Interviewer: This site on alpha-ribazole phosphatase from a Chloroflexota bacterium mixes charged groups with aromatic and aliphatic surfaces. How does a nanobody cover the greasy parts without leaving buried charges unpaired?

The target is: MRKIILVRHGQTNSNIAGTTQGHTDTSLNETGIVQAQKTGEYIRKNYNISESWSSDLTRCQMTINQITKKFTTTKLLREMSFGNWENKKFQVLKKQFPELTKMFVQGSEKFKAPKGESFQDMADRSIRFISKLNDEDNQGDYLIVTHGGLLRILIISFLNMPMKNSVNFYFDNCSITEIAYDLSNNSLLTKLNATEHLK

The starting nanobody is: QVQLVESGGGMVQPGGSLRLSCAASGFIFSNNWMSWVRRAPGKGPEWVSYINPNGKTTDYADSVKGRFTISRDNAKNTLYLQMNSLKPEDTALYYCARGADPFFLFLGGIWGQGTQVTVSS

Predicted starting complex, target first:
Amino acid sequence: MRKIILVRHGQTNSNIAGTTQGHTDTSLNETGIVQAQKTGEYIRKNYNISESWSSDLTRCQMTINQITKKFTTTKLLREMSFGNWENKKFQVLKKQFPELTKMFVQGSEKFKAPKGESFQDMADRSIRFISKLNDEDNQGDYLIVTHGGLLRILIISFLNMPMKNSVNFYFDNCSITEIAYDLSNNSLLTKLNATEHLK
Amino acid sequence: QVQLVESGGGMVQPGGSLRLSCAASGFIFSNNWMSWVRRAPGKGPEWVSYINPNGKTTDYADSVKGRFTISRDNAKNTLYLQMNSLKPEDTALYYCARGADPFFLFLGGIWGQGTQVTVSS
Repeated sequence: MRKIILVRHGQTNSNIAGTTQGHTDTSLNETGIVQAQKTGEYIRKNYNISESWSSDLTRCQMTINQITKKFTTTKLLREMSFGNWENKKFQVLKKQFPELTKMFVQGSEKFKAPKGESFQDMADRSIRFISKLNDEDNQGDYLIVTHGGLLRILIISFLNMPMKNSVNFYFDNCSITEIAYDLSNNSLLTKLNATEHLK
Repeated sequence: QVQLVESGGGMVQPGGSLRLSCAASGFIFSNNWMSWVRRAPGKGPEWVSYINPNGKTTDYADSVKGRFTISRDNAKNTLYLQMNSLKPEDTALYYCARGADPFFLFLGGIWGQGTQVTVSS
């Protein structure tokens, strides 16, 4: 079975401030850069990576650049677009839109920020990405650097789980998640949200 | 292993005060948002408060605002909840939780076993 190594980007100042990022192109803060460096050291030592993909957003590119210098970027791996909700503190959104934030937290199929994406929009582009991943014919492990929301969708897609269960997964910045994957589309979650390399 | 251990609960009269503590281990505490969640008898979980990694951003449920104060000591890996002017409706099992950001904190956190707070005459 091939290993698929999933990494959430390093910490940003928006993570600390509790502001939405979505498609807004934020960068890693100093902590995030250190996290990415430690992640790169661990991955180079423990895996034989043959192909690598990253979200094209800067925080993911900054993260993967500490792991490998050869990677493909794609918009398919972007975080959920929050549209008009981008660059807003969660506190403010919760007060202004109590029912819509409740839908978001619960993973409701009805959730969509104004001019943003739904969970189904995320699932649709993740399926397209996984299809591209299945078309690759090489011998090594795969590396994917992406965002917390998209990671949830990828995990439920690999495990063939219902969409609503995406909110049952949690990922720390620069955590490592590992899927064992074969040509028969059998998937085993062998590591989830590992952070020991960050200590 | 990630561990969160709540303490400081007890029985108190209405109008009284308690200070809850949550000792954290097994993760980098200073990189995490922390929160308090409570569960009253026969009720589902209710979010109480959260605090960001550096302690500068806090928020509270309307039911406790002005009476409760969340704080943290990153050197001691400890989260606190100072509860003043306690009311019978504050009676609940209180848990702490952690997360990397507030959008997933409630659902993505590890909860401790909780500490009981009982407010009665």

Designer: Every structure and outcome here is computed, and none is measured. Numbering runs sequentially along each chain, without an antibody scheme. The template is the best design so far.

Interviewer: With D101N and P102L, would the complex be more or less stable?

Designer: Far less stable, by prediction. In the binder's CDR3, Asp101 forms a salt bridge with target Arg8, while Pro102 rests against target Gly18 and Phe90. The variant has no reliable placement. Losing the charge may matter, but the replacements cannot be separated.

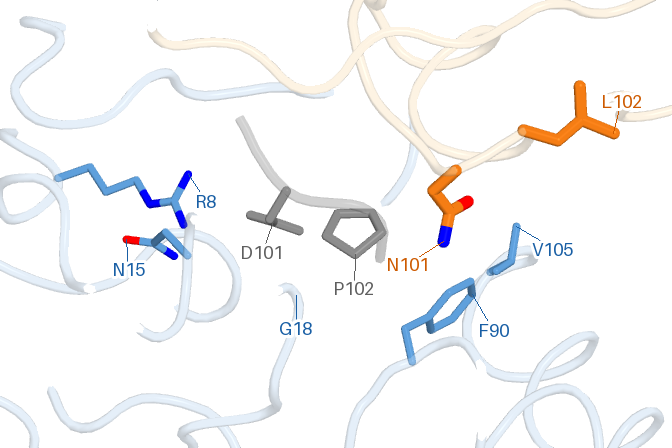
D101N and P102L overlaid on the template's pose near target Arg8, Gly18 and Phe90, with old side chains gray, new ones orange and target residues blue. The close-ups each come from a single predicted structure, whose polar contacts are dashed; the description keeps to bonds found in a majority of the models.

Interviewer: Is the F103M, L107Y design a stronger or weaker binder?

Designer: Neither, it is predicted about on par, so the template stays. Binder Met103 keeps target Phe90 and Phe104 but loses Thr19 and Thr20, and Tyr107 gives up target Val105. New contacts, including a hydrogen bond from binder Asp101 to target Asn15, may compensate.

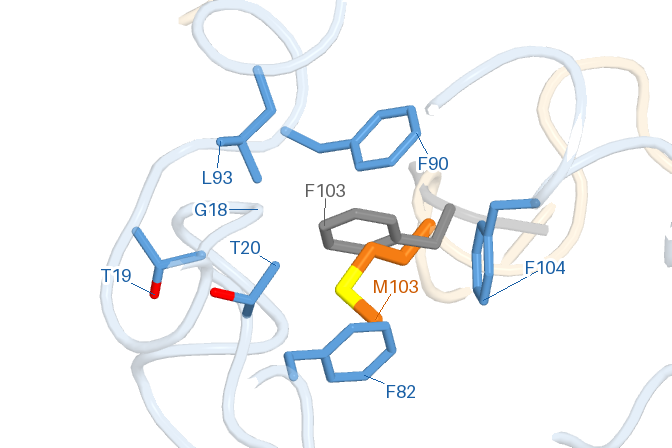
F103M among target Thr19, Thr20, Phe90 and Phe104.

Interviewer: Should I expect A100F with F103R to boost binding?

Designer: No, expect a steep decline. Binder Ala100 hydrogen-bonds through its backbone to target Tyr170, and binder Phe103 lies against two aromatic rings. Crowding at the first site or charge at the second could explain why no dependable pose emerges.

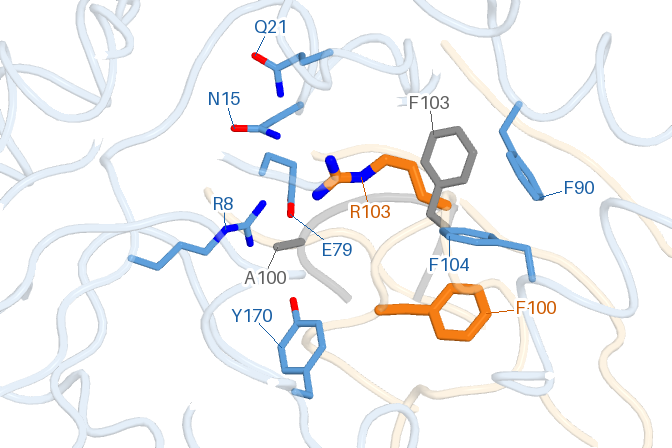
A100F and F103R with target Phe90, Phe104 and Tyr170.

Interviewer: Do I28V and D101W damage the interface?

Designer: Yes, predicted binding suffers badly, and the pose is uncertain. The design shortens CDR1's Ile28, which touches target Leu198, and puts a bulky neutral ring in place of the aspartate paired with target Arg8.

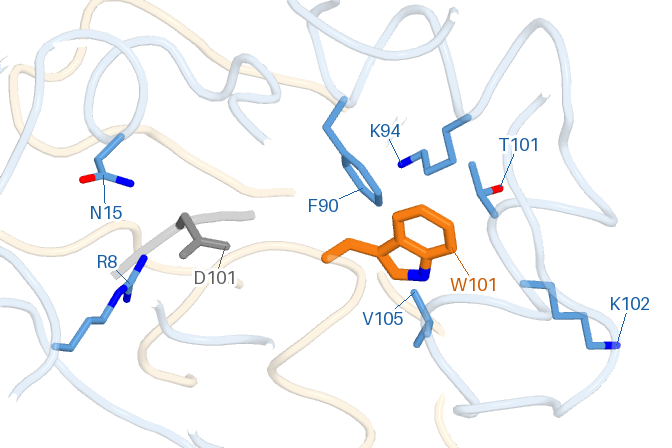
D101W overlaid on the template's pose near target Arg8 and Phe90.

Interviewer: Is the D101A, L107D design predicted to bind more strongly?

Designer: No, far more weakly, with no trustworthy pose. Alanine cannot pair with target Arg8, and aspartate brings charge where binder Leu107 meets the target's nonpolar Val105. Either could contribute.

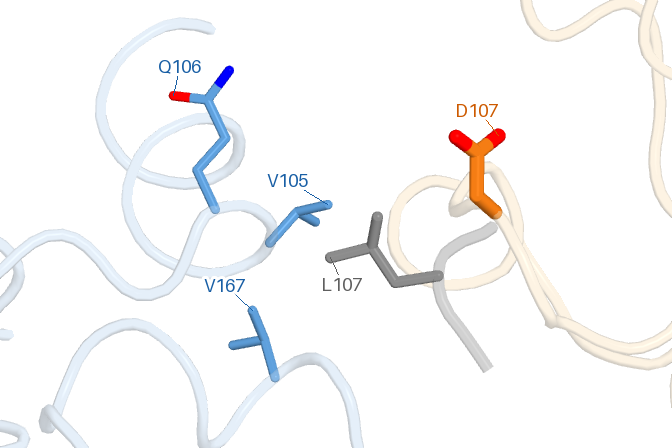
L107D overlaid on the template's pose near target Val105 and Val167.

Interviewer: Would K56D with T58I be a gain or a loss?

Designer: A predicted gain, and this becomes the template. In CDR2, Thr58 only grazes target Gln91, whereas Ile58 makes a backbone hydrogen bond to it, suggesting the backbone settles differently. Binder position 56 has no stable contact before or after, so contacts do not explain any part it plays.

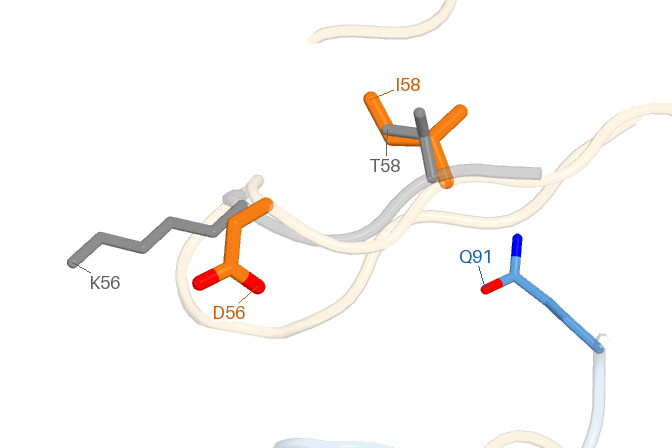
K56D and T58I with target Gln91.

Interviewer: Would D59N and F106Y make the complex more or less stable?

Designer: Less stable, as modelled. Binder Asn59 loses the aspartate's salt bridge to target Lys94 and most of its contact with Gln91. Binder Tyr106 keeps target Phe90 and adds Lys94, apparently without making up the difference.

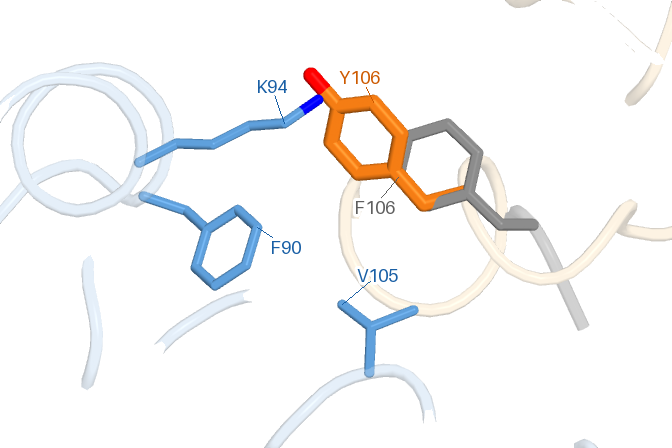
F106Y beside target Phe90, Lys94 and Val105.

Interviewer: Is the G99Q, F104D design stronger or weaker than the template?

Designer: Much weaker, by prediction. Binder Phe104 nestles against target Gly148, Arg152 and Tyr170, while aspartate merely brushes Arg152. Binder position 99 skims target Tyr170 either way. I infer that a nearby opposite charge cannot replace the ring's packing, though losing glycine's flexibility may also hurt.

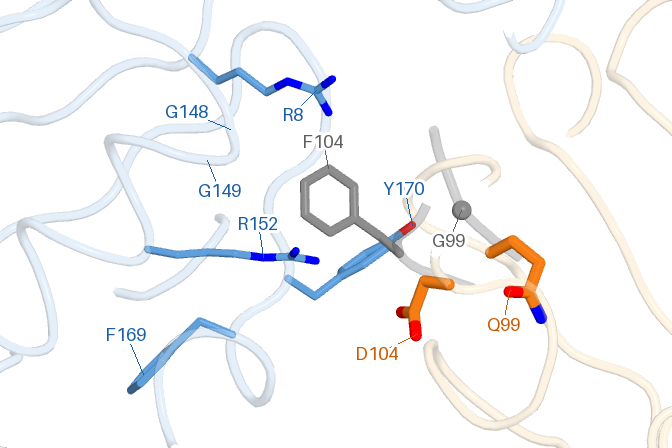
G99Q and F104D with target Gly148, Arg152 and Tyr170.

Interviewer: Should I expect a boost from P102I and F106L?

Designer: Yes, a boost is predicted, and both enter the template. Binder Ile102 keeps target Gly18 and Phe90, while Leu106 keeps target Phe90 and adds Val105. Elsewhere, binder Thr57 gains a hydrogen bond to target Lys89, although binder Asp59 loses its salt bridge. The branched side chains may fit this hydrophobic patch better.

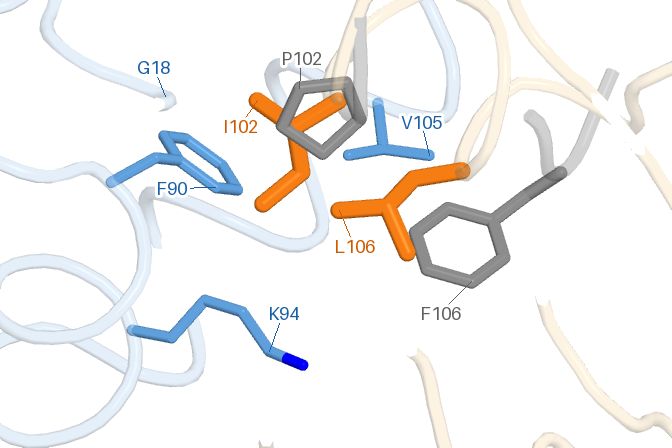
P102I and F106L beside target Gly18, Phe90 and Val105.

Interviewer: Can you tell me whether R98Y and I110V damage the interface?

Designer: Yes, computed binding suffers greatly. In CDR3, Arg98 forms a salt bridge with target Asp172, whereas tyrosine only grazes target Tyr170. Shortening binder Ile110 also removes its faint contact with that ring.

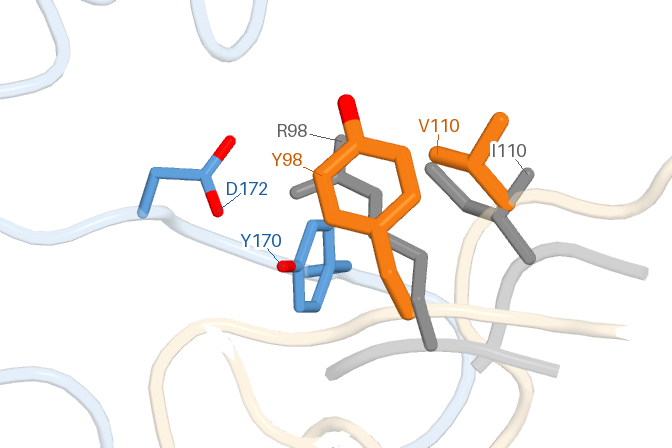
R98Y and I110V with target Tyr170 and Asp172.

Interviewer: Is the R98M, L107R design predicted to bind more strongly?

Designer: No, much more weakly. Binder Arg107 gains hydrogen bonds to target Asn168 and the backbones of Val105 and Val167, but binder Met98 holds no lasting contact. The bridge to target Asp172 disappears again, plausibly outweighing those additions.

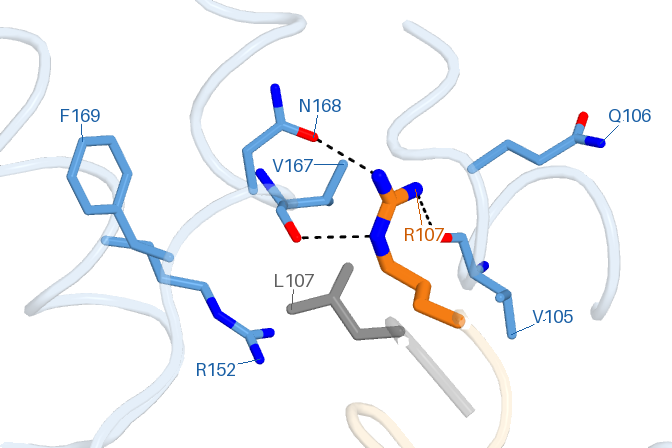
L107R among target Val105, Val167 and Asn168.

Interviewer: Would G26D with L107S be a gain or a loss?

Designer: A gain in predicted binding, and both are carried forward. Binder Leu107 leans on target Val167; serine instead touches target Val105 and hydrogen-bonds to Arg152. CDR1's Asp26 just reaches target Lys199, where glycine has no steady contact. The hydrogen bond or charge attraction could help.

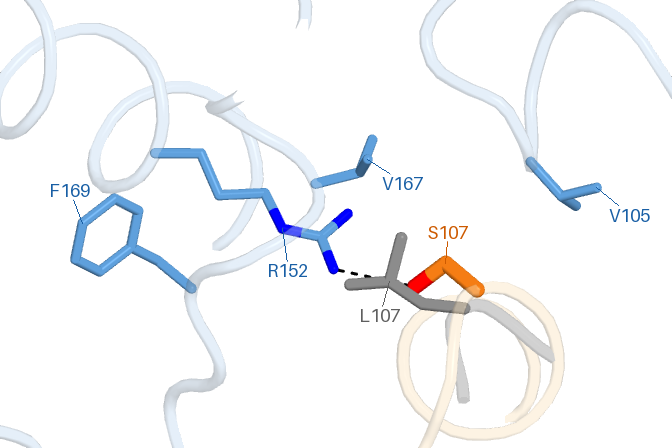
L107S beside target Val105, Arg152 and Val167.

Interviewer: With D101G and I102F, is the complex more or less stable?

Designer: Far less stable, in the prediction, with no convincing pose. Glycine removes the partner of target Arg8, and phenylalanine may be too large for isoleucine's place against target Gly18 and Phe90.

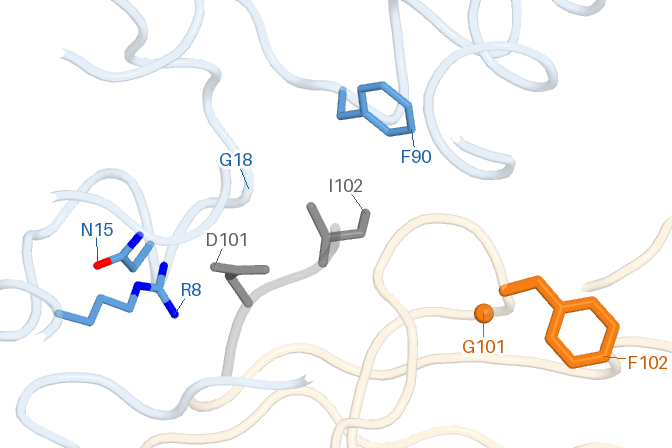
D101G and I102F overlaid on the template's pose near target Arg8, Gly18 and Phe90.

Interviewer: Do P53F and D59Y make a stronger or weaker binder?

Designer: A far weaker one, as computed. In CDR2, Pro53 sits against target Ile16 and Asp59 against target Gln91. Large rings might crowd these sites, but without a reliable pose that remains conjecture.

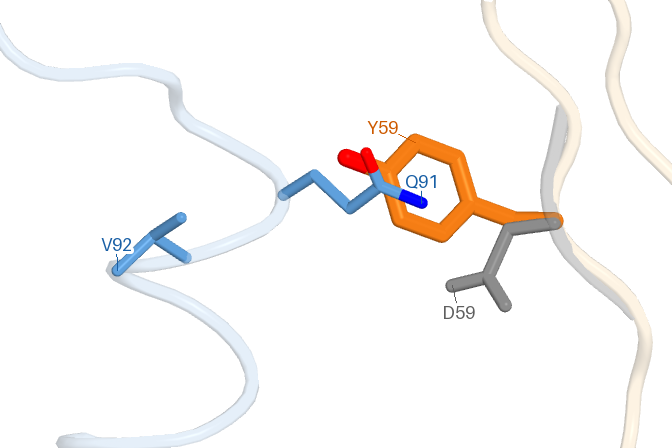
D59Y overlaid on the template's pose near target Gln91 and Val92.

Interviewer: Should I expect W33E and D59N to boost binding?

Designer: No, expect a sharp decline and an unresolved pose. CDR1's Trp33 covers target Ile16, Ala17 and Gly18 and donates a hydrogen bond to the backbone of Asn15. Glutamate suits neither job, although replacing binder Asp59 beside target Gln91 may contribute.

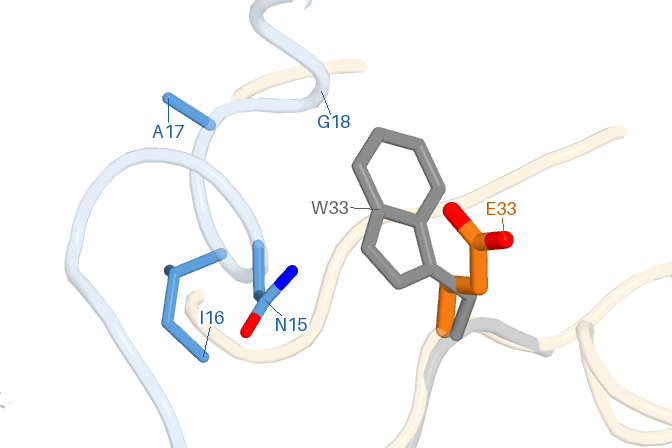
W33E overlaid on the template's pose near target Asn15 through Gly18.

Interviewer: Do W33L and Y50S damage the interface?

Designer: Yes, modelled binding suffers severely, and placement is uncertain. Leucine stays hydrophobic but lacks tryptophan's broad face and hydrogen-bond donor. Binder Tyr50 hardly reaches target Gln91, so I suspect the lost tryptophan, though no design isolates it.

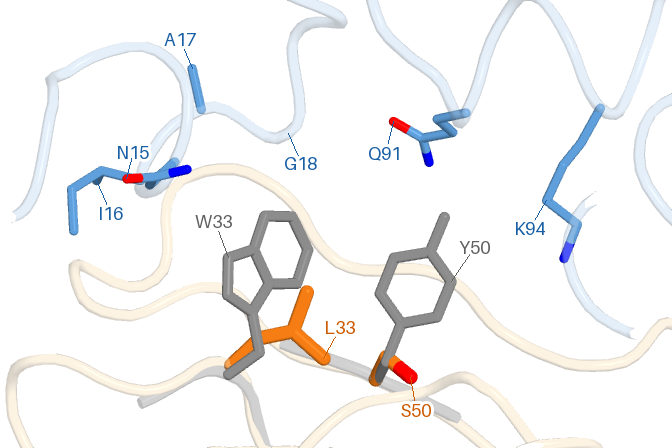
W33L and Y50S overlaid on the template's pose near target Asn15, Ile16 and Gln91.

Interviewer: Which design comes out best?

Designer: The one carrying G26D, K56D, T58I, P102I, F106L and L107S. It is predicted to bind far better than the start, with a confidently modelled interface.

Its sequence is: QVQLVESGGGMVQPGGSLRLSCAASDFIFSNNWMSWVRRAPGKGPEWVSYINPNGDTIDYADSVKGRFTISRDNAKNTLYLQMNSLKPEDTALYYCARGADIFFLLSGGIWGQGTQVTVSS

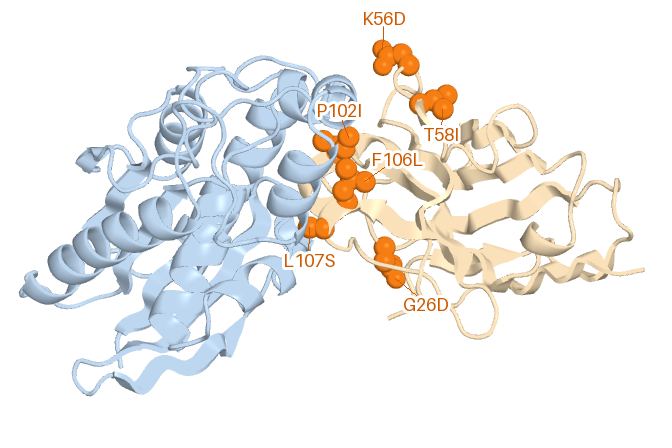
The final complex, with the target pale blue, the binder pale orange and side chains that differ from the start as orange spheres.

Interviewer: What does this target want from a binder?

Designer: The predictions favor two charged anchors, binder Arg98 against target Asp172 and binder Asp101 against target Arg8. They also favor binder Trp33 over target residues 15 to 18, and binder Phe104 against target Gly148, Arg152 and Tyr170.

Around target Phe90, they favor hydrophobic binder side chains: Ile102, Leu106 and Phe103, where methionine seems tolerable. Binder Ile58 and Ala100 add backbone hydrogen bonds, and Ser107 offers a small polar partner to target Arg152.

They argue against neutralizing either anchor, putting charge in place of those aromatic rings, or adding large rings at binder positions 53, 59 and 100. Because the replacements come in pairs, each single-position preference remains an inference.